# Nanobody variants against a phage regulatory protein

The starting design was a 126-residue nanobody (VHH) modelled against a phage regulatory protein from Enterobacterales, possibly a single domain of it.

Target: MATLISIYIPKAKLTTKEFAELHGMKPRTVRSWCEKGILSQDKKSHKNSRNTIHYLKYIERQTRQALGHNRFQIIVGREPSCTQ

Starting design: QVQLQESGGGLVQAGGSLRLSCAASGRTSSIFSTGWYRQAPGKEREFVATISRPEIIIYADSVKGRFTISRDNAKNTVYLQMNSLKPEDTAVYYCAAALPDPLNFTPYRESDMDYWGQGTQVTVSS

Backbone model:
């Protein structure tokens, strides 16, 4: 099915701090969302490592919910070329 | 508390280029996202592109590859570089800005925007 919009995000995964700063949220709220399963996380490699949020998955879900359809694509890292 | 002023519109032949500017004044440090919308005669206003901090960029697929949105934070200005213009791009182009919203992290719908400019006319002749 043809897409209607293209969304460019800087990174596919973010720390809780990065997510909080990007979205204007308190870090404790971001951690609560992770605990509730609202945000998907990678498993920690050891006790003191920071949680890593699967940001691409989050943006895809949020966009689908907001639009009510899946006619979009998400692109990591690159701006589109403006010339040929 | 935020004022937006568009500039750079005009008449151009098909295949040509224009760069639109959206200069923000007032409490500009509060802006989360700035974007462009356009309205052709007899049509509803449609989304063109947004840029959100730190750097989420969204394009309508109809302009992807031809238009580039960018931001100069030092000048509080967002640009829309429009290349390979077509007569179908003829419209009034509006700049709009959104404040941070913890419930809406990808503001690109008209209803997501908190502030609007007056619009600038772009006319592409064949």
């Amino acid at each position: 099915m043809a897409t209607l919009i293209s969304i460019y995000i800087p990174k596919a995964k973010l720390t809780t701090k990065e997510f909080a700063e990007l979205h204007g949220m308190k870090p404790r709220t971001v951690r609560s969302w992770c605990e509730k399963g609202i945000l998907s996380q990678d498993k920690k490699s050891h006790k003191n490592s920071r949680n890593t949020i699967h940001y691409l998955k989050y943006i895809e879900r949020q966009t689908r919910q907001a639009l009510g359809h899946n006619r979009f694509q998400i692109i990591v890292g690159r701006e589109p070329s403006c010339t040929q | 508390q935020v004022q937006l002023q568009e500039s750079g519109g005009g008449l151009v032949q098909a295949g040509g280029s224009l760069r639109l500017s959206c200069a923000a004044s007032g409490r500009t440090s509060s802006i989360f996202s700035t974007g462009w919308y356009r309205q052709a005669p007899g049509k509803e206003r449609e989304f063109v592109a947004t840029i959100s901090r730190p750097e989420i960029i969204i394009y309508a697929d109809s302009v992807k590859g031809r238009f580039t949105i960018s931001r100069d934070n030092a000048k509080n200005t967002v640009y829309l570089q429009m290349n390979s213009l077509k007569p179908e791009d003829t419209a009034v182009y509006y700049c709009a800005a959104a404040l941070p919203d913890p419930l809406n992290f990808t503001p690109y719908r008209e209803s997501d925007m908190d502030y609007w400019g007056q619009g600038t006319q772009v006319t592409v002749s064949s």

The binder's CDR2 lay along a target strand, with Ile57 and Tyr59 making backbone hydrogen bonds to target Tyr8 and Ser6, and framework Asp61 continuing the pairing at target Leu4. In CDR3, Phe105, Thr106 and Tyr108 rested against the target's helices. Residues are numbered sequentially along each chain, not by an antibody scheme. All structures here, and every gain, loss or tie, were computed rather than measured.

## Trial 1: I56V

With I56V swapped into CDR2, the nanobody ended up a weaker predicted binder. Ile56 had only grazed target Ile7, Tyr8, Ile9 and Tyr55. The variant could not be placed reliably, but the shorter valine may have fitted this hydrophobic patch less well.

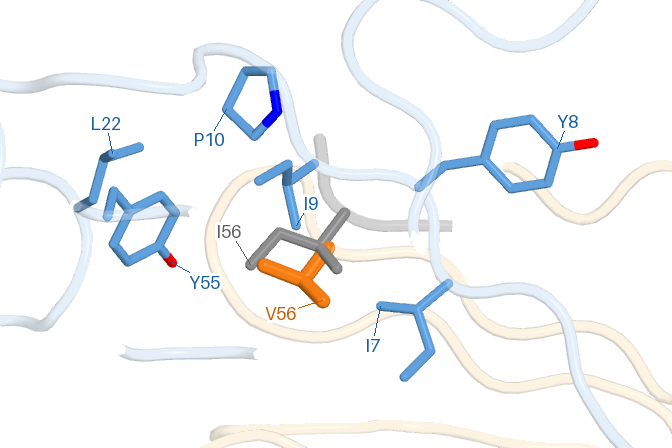
I56V near target Ile7, Tyr8, Ile9 and Tyr55, with the old side chain gray, the new one orange and target residues blue. Only one of the repeated predictions is pictured each time, with dashes for its possible hydrogen bonds; a bond that most other predictions lack is treated as absent in the text.

## Trial 2: I56W

For the I56W variant, predicted binding deteriorated. No dependable pose emerged to show where the tryptophan went. Since a smaller and a larger side chain both lost ground, shape probably mattered more here than hydrophobicity alone.

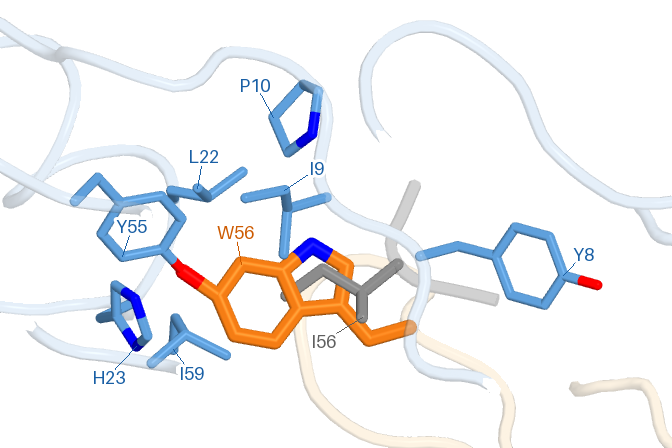
I56W with target Ile9, Leu22, Tyr55 and Ile59.

## Trial 3: T106D

For this binder, T106D was predicted to hinder binding. Thr106 in CDR3 had rested on target Ile59. The variant's placement was uncertain, though a charged carboxylate would plausibly be costly to bury beside that nonpolar side chain.

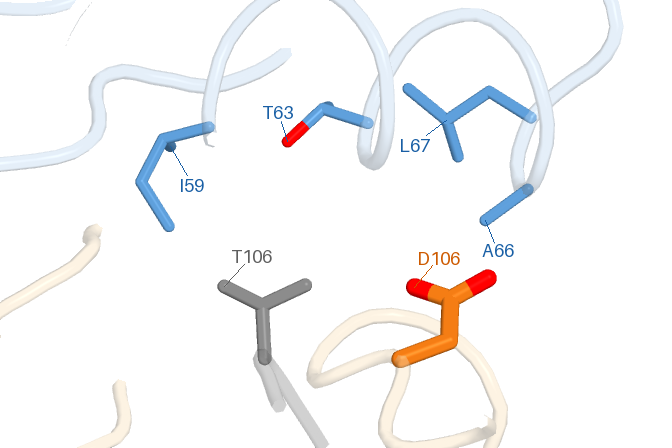
T106D laid onto the earlier design's pose, with target Ile59, Thr63 and Leu67.

## Trial 4: I58L

For I58L, the model expected binding to fall. Ile58 in CDR2 had nestled against target Ile5 and Ile7, which project from the same face of the strand. Leucine is equally large but branches differently and may have meshed less well, although its contacts could not be established.

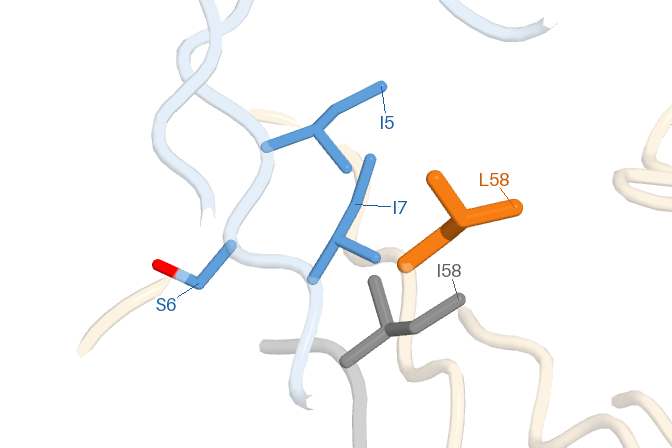
I58L beside target Ile5, Ser6 and Ile7.

## Trial 5: Y108R

Once Y108R was introduced, binding was expected to decrease relative to the running best. Binder Tyr108 had bridged target Ile5 on the strand and Leu67 on a helix. The variant had no trustworthy pose; a flexible, charged arginine was presumably a poor substitute for a ring between nonpolar residues.

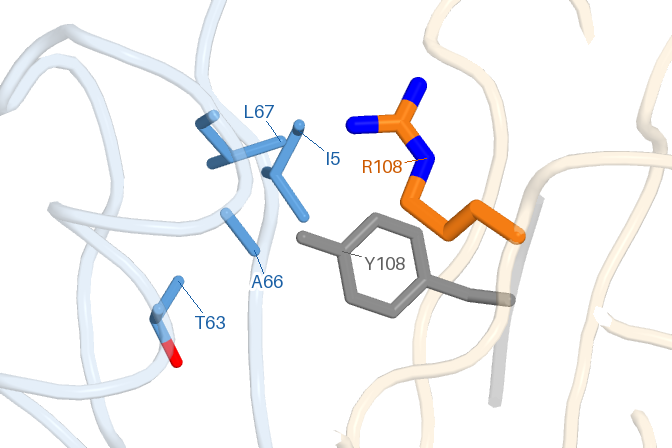
Y108R with target Ile5, Thr63, Ala66 and Leu67.

## Trial 6: I58R

I58R registered as a predicted regression from the running best. It put a long, charged side chain where isoleucine had met target Ile5 and Ile7. Neither can compensate a charge, which may explain the loss, but the new geometry remained unresolved.

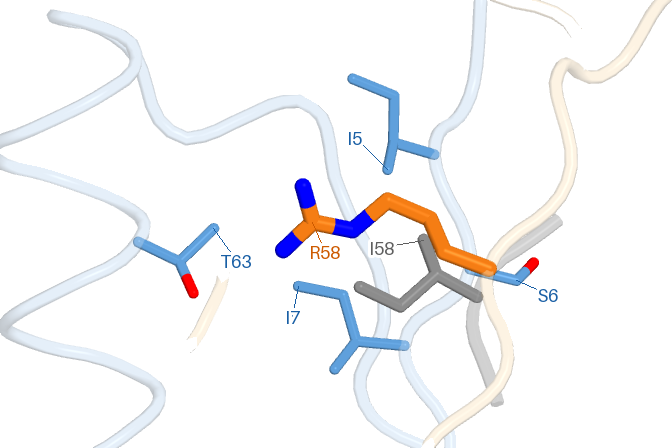
I58R with target Ile5, Ile7 and Thr63.

## Trial 7: Y59H

Swapping in Y59H left a binder computed to be weaker. Besides its backbone bond to target Ser6, binder Tyr59 had leaned on target Tyr8 and Pro80. The smaller, more polar histidine may have covered them less well, though no reliable pose confirmed this.

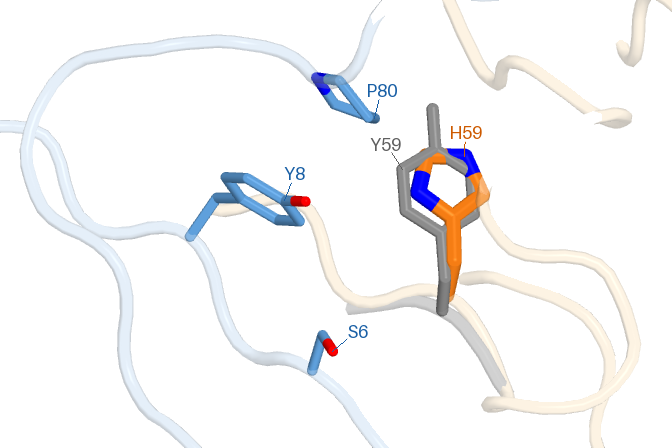
Y59H laid onto the earlier design's pose, with target Ser6, Tyr8 and Pro80.

## Trial 8: I57L

For the I57L variant, predicted binding improved greatly, and it replaced the starting design as the running best. Leu57 kept the backbone bond and packing with target Tyr8 and also reached target Glu79. Elsewhere, binder Pro54 met target His23, binder Ile56 settled on target Ile9, and binder Leu103 gained a backbone hydrogen bond to target Gln62.

Binder Asp61 lost its bond to the backbone of target Ser6, and binder Phe105 left target Met25. Moving the side-chain branch one carbon away from the backbone may have let the whole interface reseat.

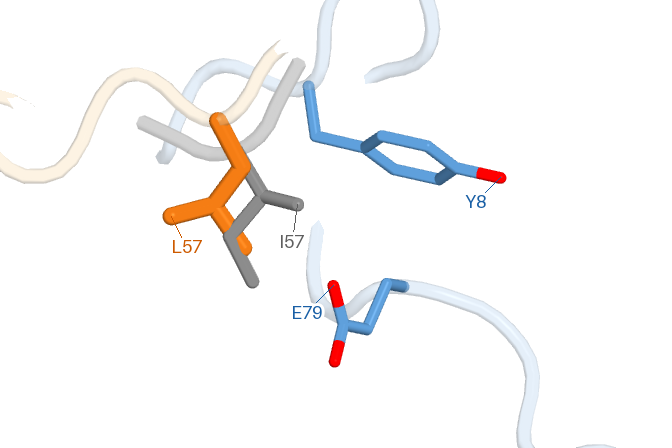
I57L beside target Tyr8 and Glu79.

## Trial 9: I58Y

In the binder now carrying Leu57, I58Y was predicted to hinder binding severely. The variant could not be positioned with confidence. A broad phenol ring probably suited the surface of target Ile5 and Ile7 less well than the compact isoleucine.

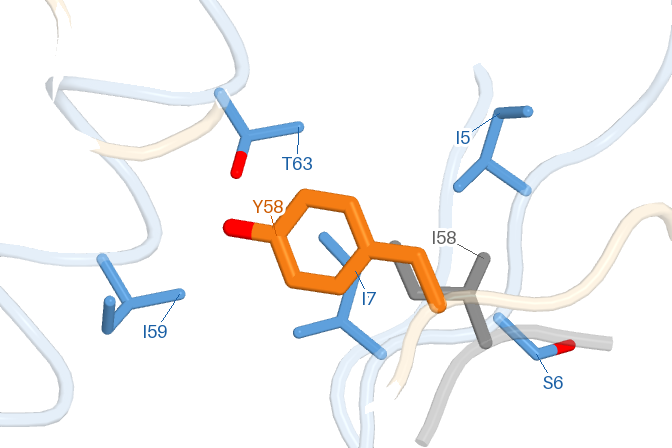
I58Y with target Ile5, Ile7, Ile59 and Thr63.

## Trial 10: I58H

For I58H, the model expected binding to fall sharply. Again there were no dependable new contacts to inspect. Histidine is smaller than tyrosine, but flat and polar, and likely a poor partner for aliphatic target Ile5 and Ile7.

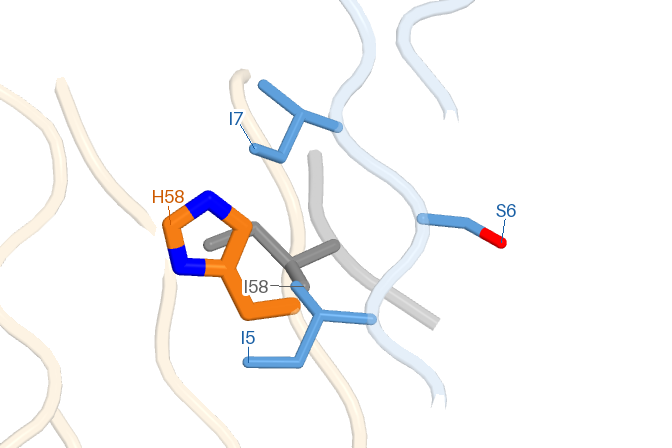
I58H beside target Ile5, Ser6 and Ile7.

## Trial 11: I58N

With I58N, binding was expected to drop far below the running best, and the pose was uncertain. Asparagine offered a polar amide where isoleucine had contacted target Ile5 and Ile7. As even leucine had lost ground, the site seemed to need both isoleucine's nonpolar character and its shape.

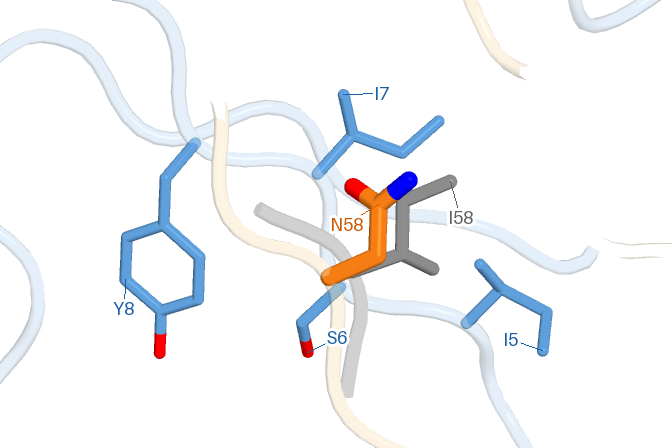
I58N alongside target Ile5, Ser6, Ile7 and Tyr8.

## Trial 12: L57N

L57N came out with essentially no predicted change from the running best, so Leu57 stayed. Asn57 preserved the backbone bond to target Tyr8 and traded packing against target Tyr8 and Glu79 for a hydrogen bond to Glu79. Leucine and asparagine both branch farther out than isoleucine, suggesting that shape counted for more here than polarity.

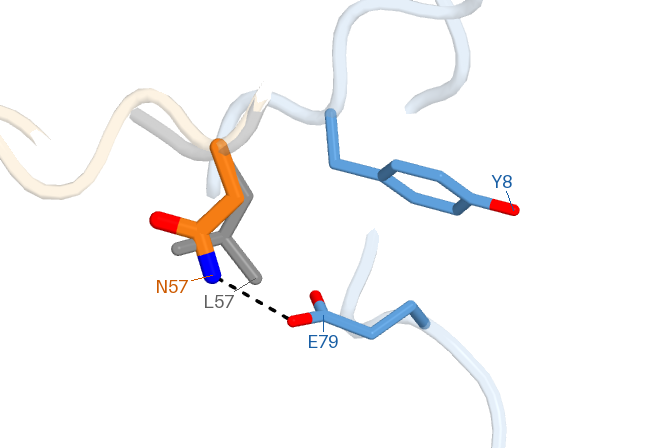
L57N beside target Tyr8 and Glu79.

## Trial 13: F32Y

Swapping F32Y into CDR1 gave a stronger predicted binder, and the mutation was carried forward with I57L. Phe32 had made no consistent contact with the target, while Tyr32 just brushed target His23. So faint a contact does not readily explain the gain.

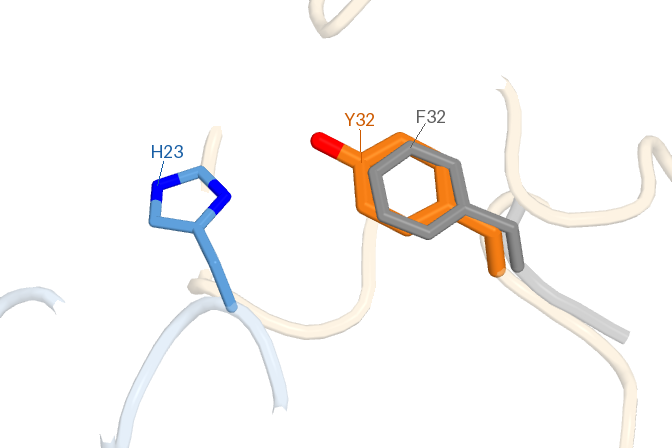
F32Y near target His23.

## Trial 14: I56M

For the I56M variant, modelled binding deteriorated greatly. Ile56 had rested on target Ile9, whereas methionine also reached target Ile7 and Ile59. Binder Thr106, however, lost its own contact with Ile7. The longer side chain may have disturbed neighbouring packing, consistent with a site sensitive to shape.

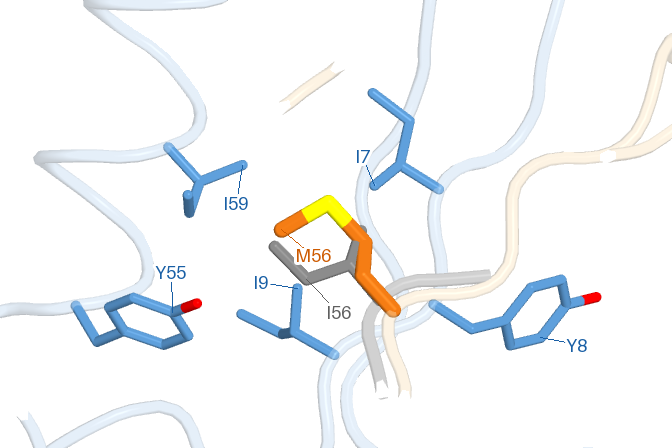
I56M with target Ile7, Ile9, Tyr55 and Ile59.

## Trial 15: T106N

For this binder, T106N was computed to hinder binding. In the running best, Thr106 touched target Ile7 and hydrogen-bonded to target Thr63; asparagine kept only the hydrogen bond. Binder Phe105 also lost its backbone bond to target Gln62, and binder Arg109 came away from target Leu67. Like aspartate, asparagine lacks threonine's methyl group, which may have helped seat the loop.

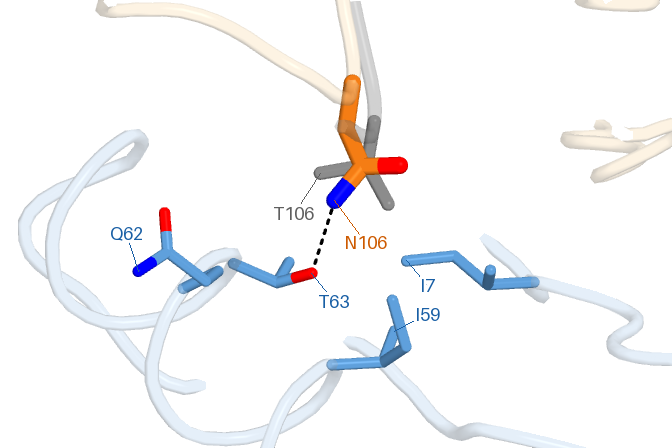
T106N with target Ile7, Ile59, Gln62 and Thr63.

## Trial 16: F105P

For F105P, the model expected binding to hold about level, and Phe105 was retained. Proline still lay against target Tyr58, Ile59 and Gln62 but gave up target His23 and the backbone bond to Gln62. Binder Asp61 regained its bond to the backbone of target Ser6, perhaps offsetting those losses.

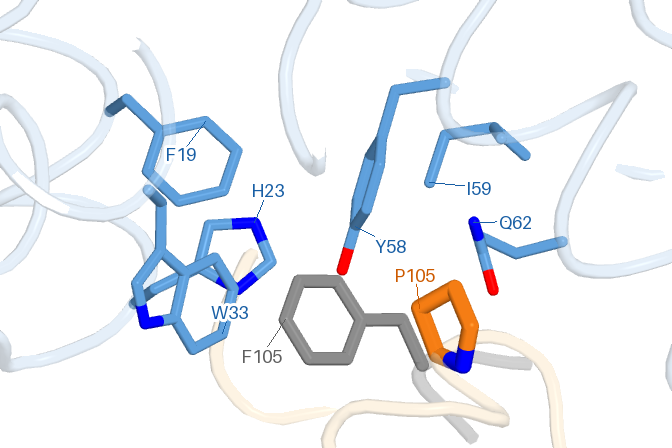
F105P with target His23, Tyr58, Ile59 and Gln62.

## Trial 17: P102Y

Once P102Y was introduced, binding was expected to increase relative to the running best, and the mutation was kept. Pro102 in CDR3 had had no lasting target contact. Tyr102 lay against target Trp33 and made a backbone hydrogen bond to target Gln62. Aromatic packing and release from proline's backbone constraint could both have contributed.

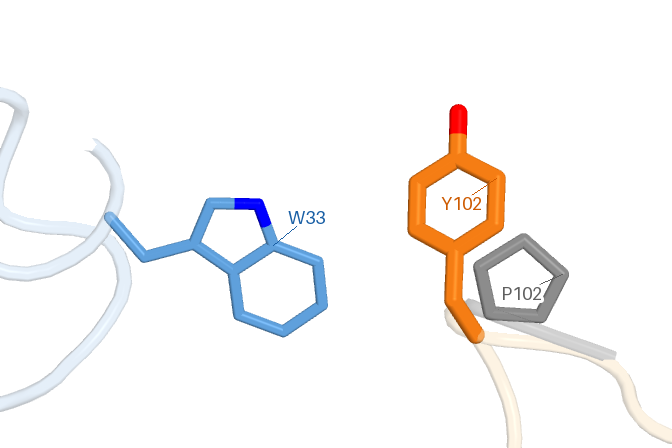
P102Y beside target Trp33.

## The overall best: F32Y/I57L/P102Y

Final design: QVQLQESGGGLVQAGGSLRLSCAASGRTSSIYSTGWYRQAPGKEREFVATISRPEILIYADSVKGRFTISRDNAKNTVYLQMNSLKPEDTAVYYCAAALPDYLNFTPYRESDMDYWGQGTQVTVSS

This design was predicted to bind far better than the start, with moderate confidence in its modelled interface.

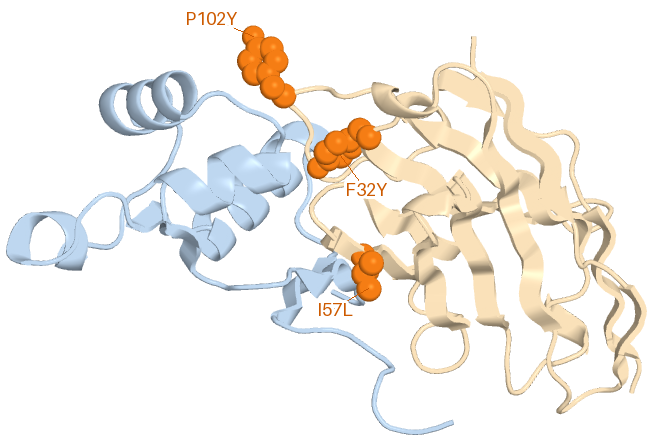
The final complex, with the target pale blue, the binder pale orange and the F32Y/I57L/P102Y side chains as orange spheres.

## What the predictions favored

The predictions favored a binder that paired with the target's strand through the backbones of residues 57, 59 and 61 and covered the adjoining hydrophobic surface. Isoleucine beat every replacement tried at binder position 56, against target Ile9, and at 58, against target Ile5 and Ile7. Binder position 57 did best with leucine or asparagine, and 59 preferred tyrosine to histidine beside target Tyr8.

Toward the helices, the favored binder residues were Tyr102 against target Trp33, Thr106 offering both packing to target Ile7 and a hydrogen bond to target Thr63, and Tyr108 spanning target Ile5 and Leu67. Binder position 105 accepted phenylalanine or proline, and 32 preferred tyrosine for unclear reasons.

The binder changes to avoid, on these predictions, were aspartate or asparagine at 106, arginine at 108, a return to isoleucine at 57, and reshaping the side chains at 56 and 58, even conservatively.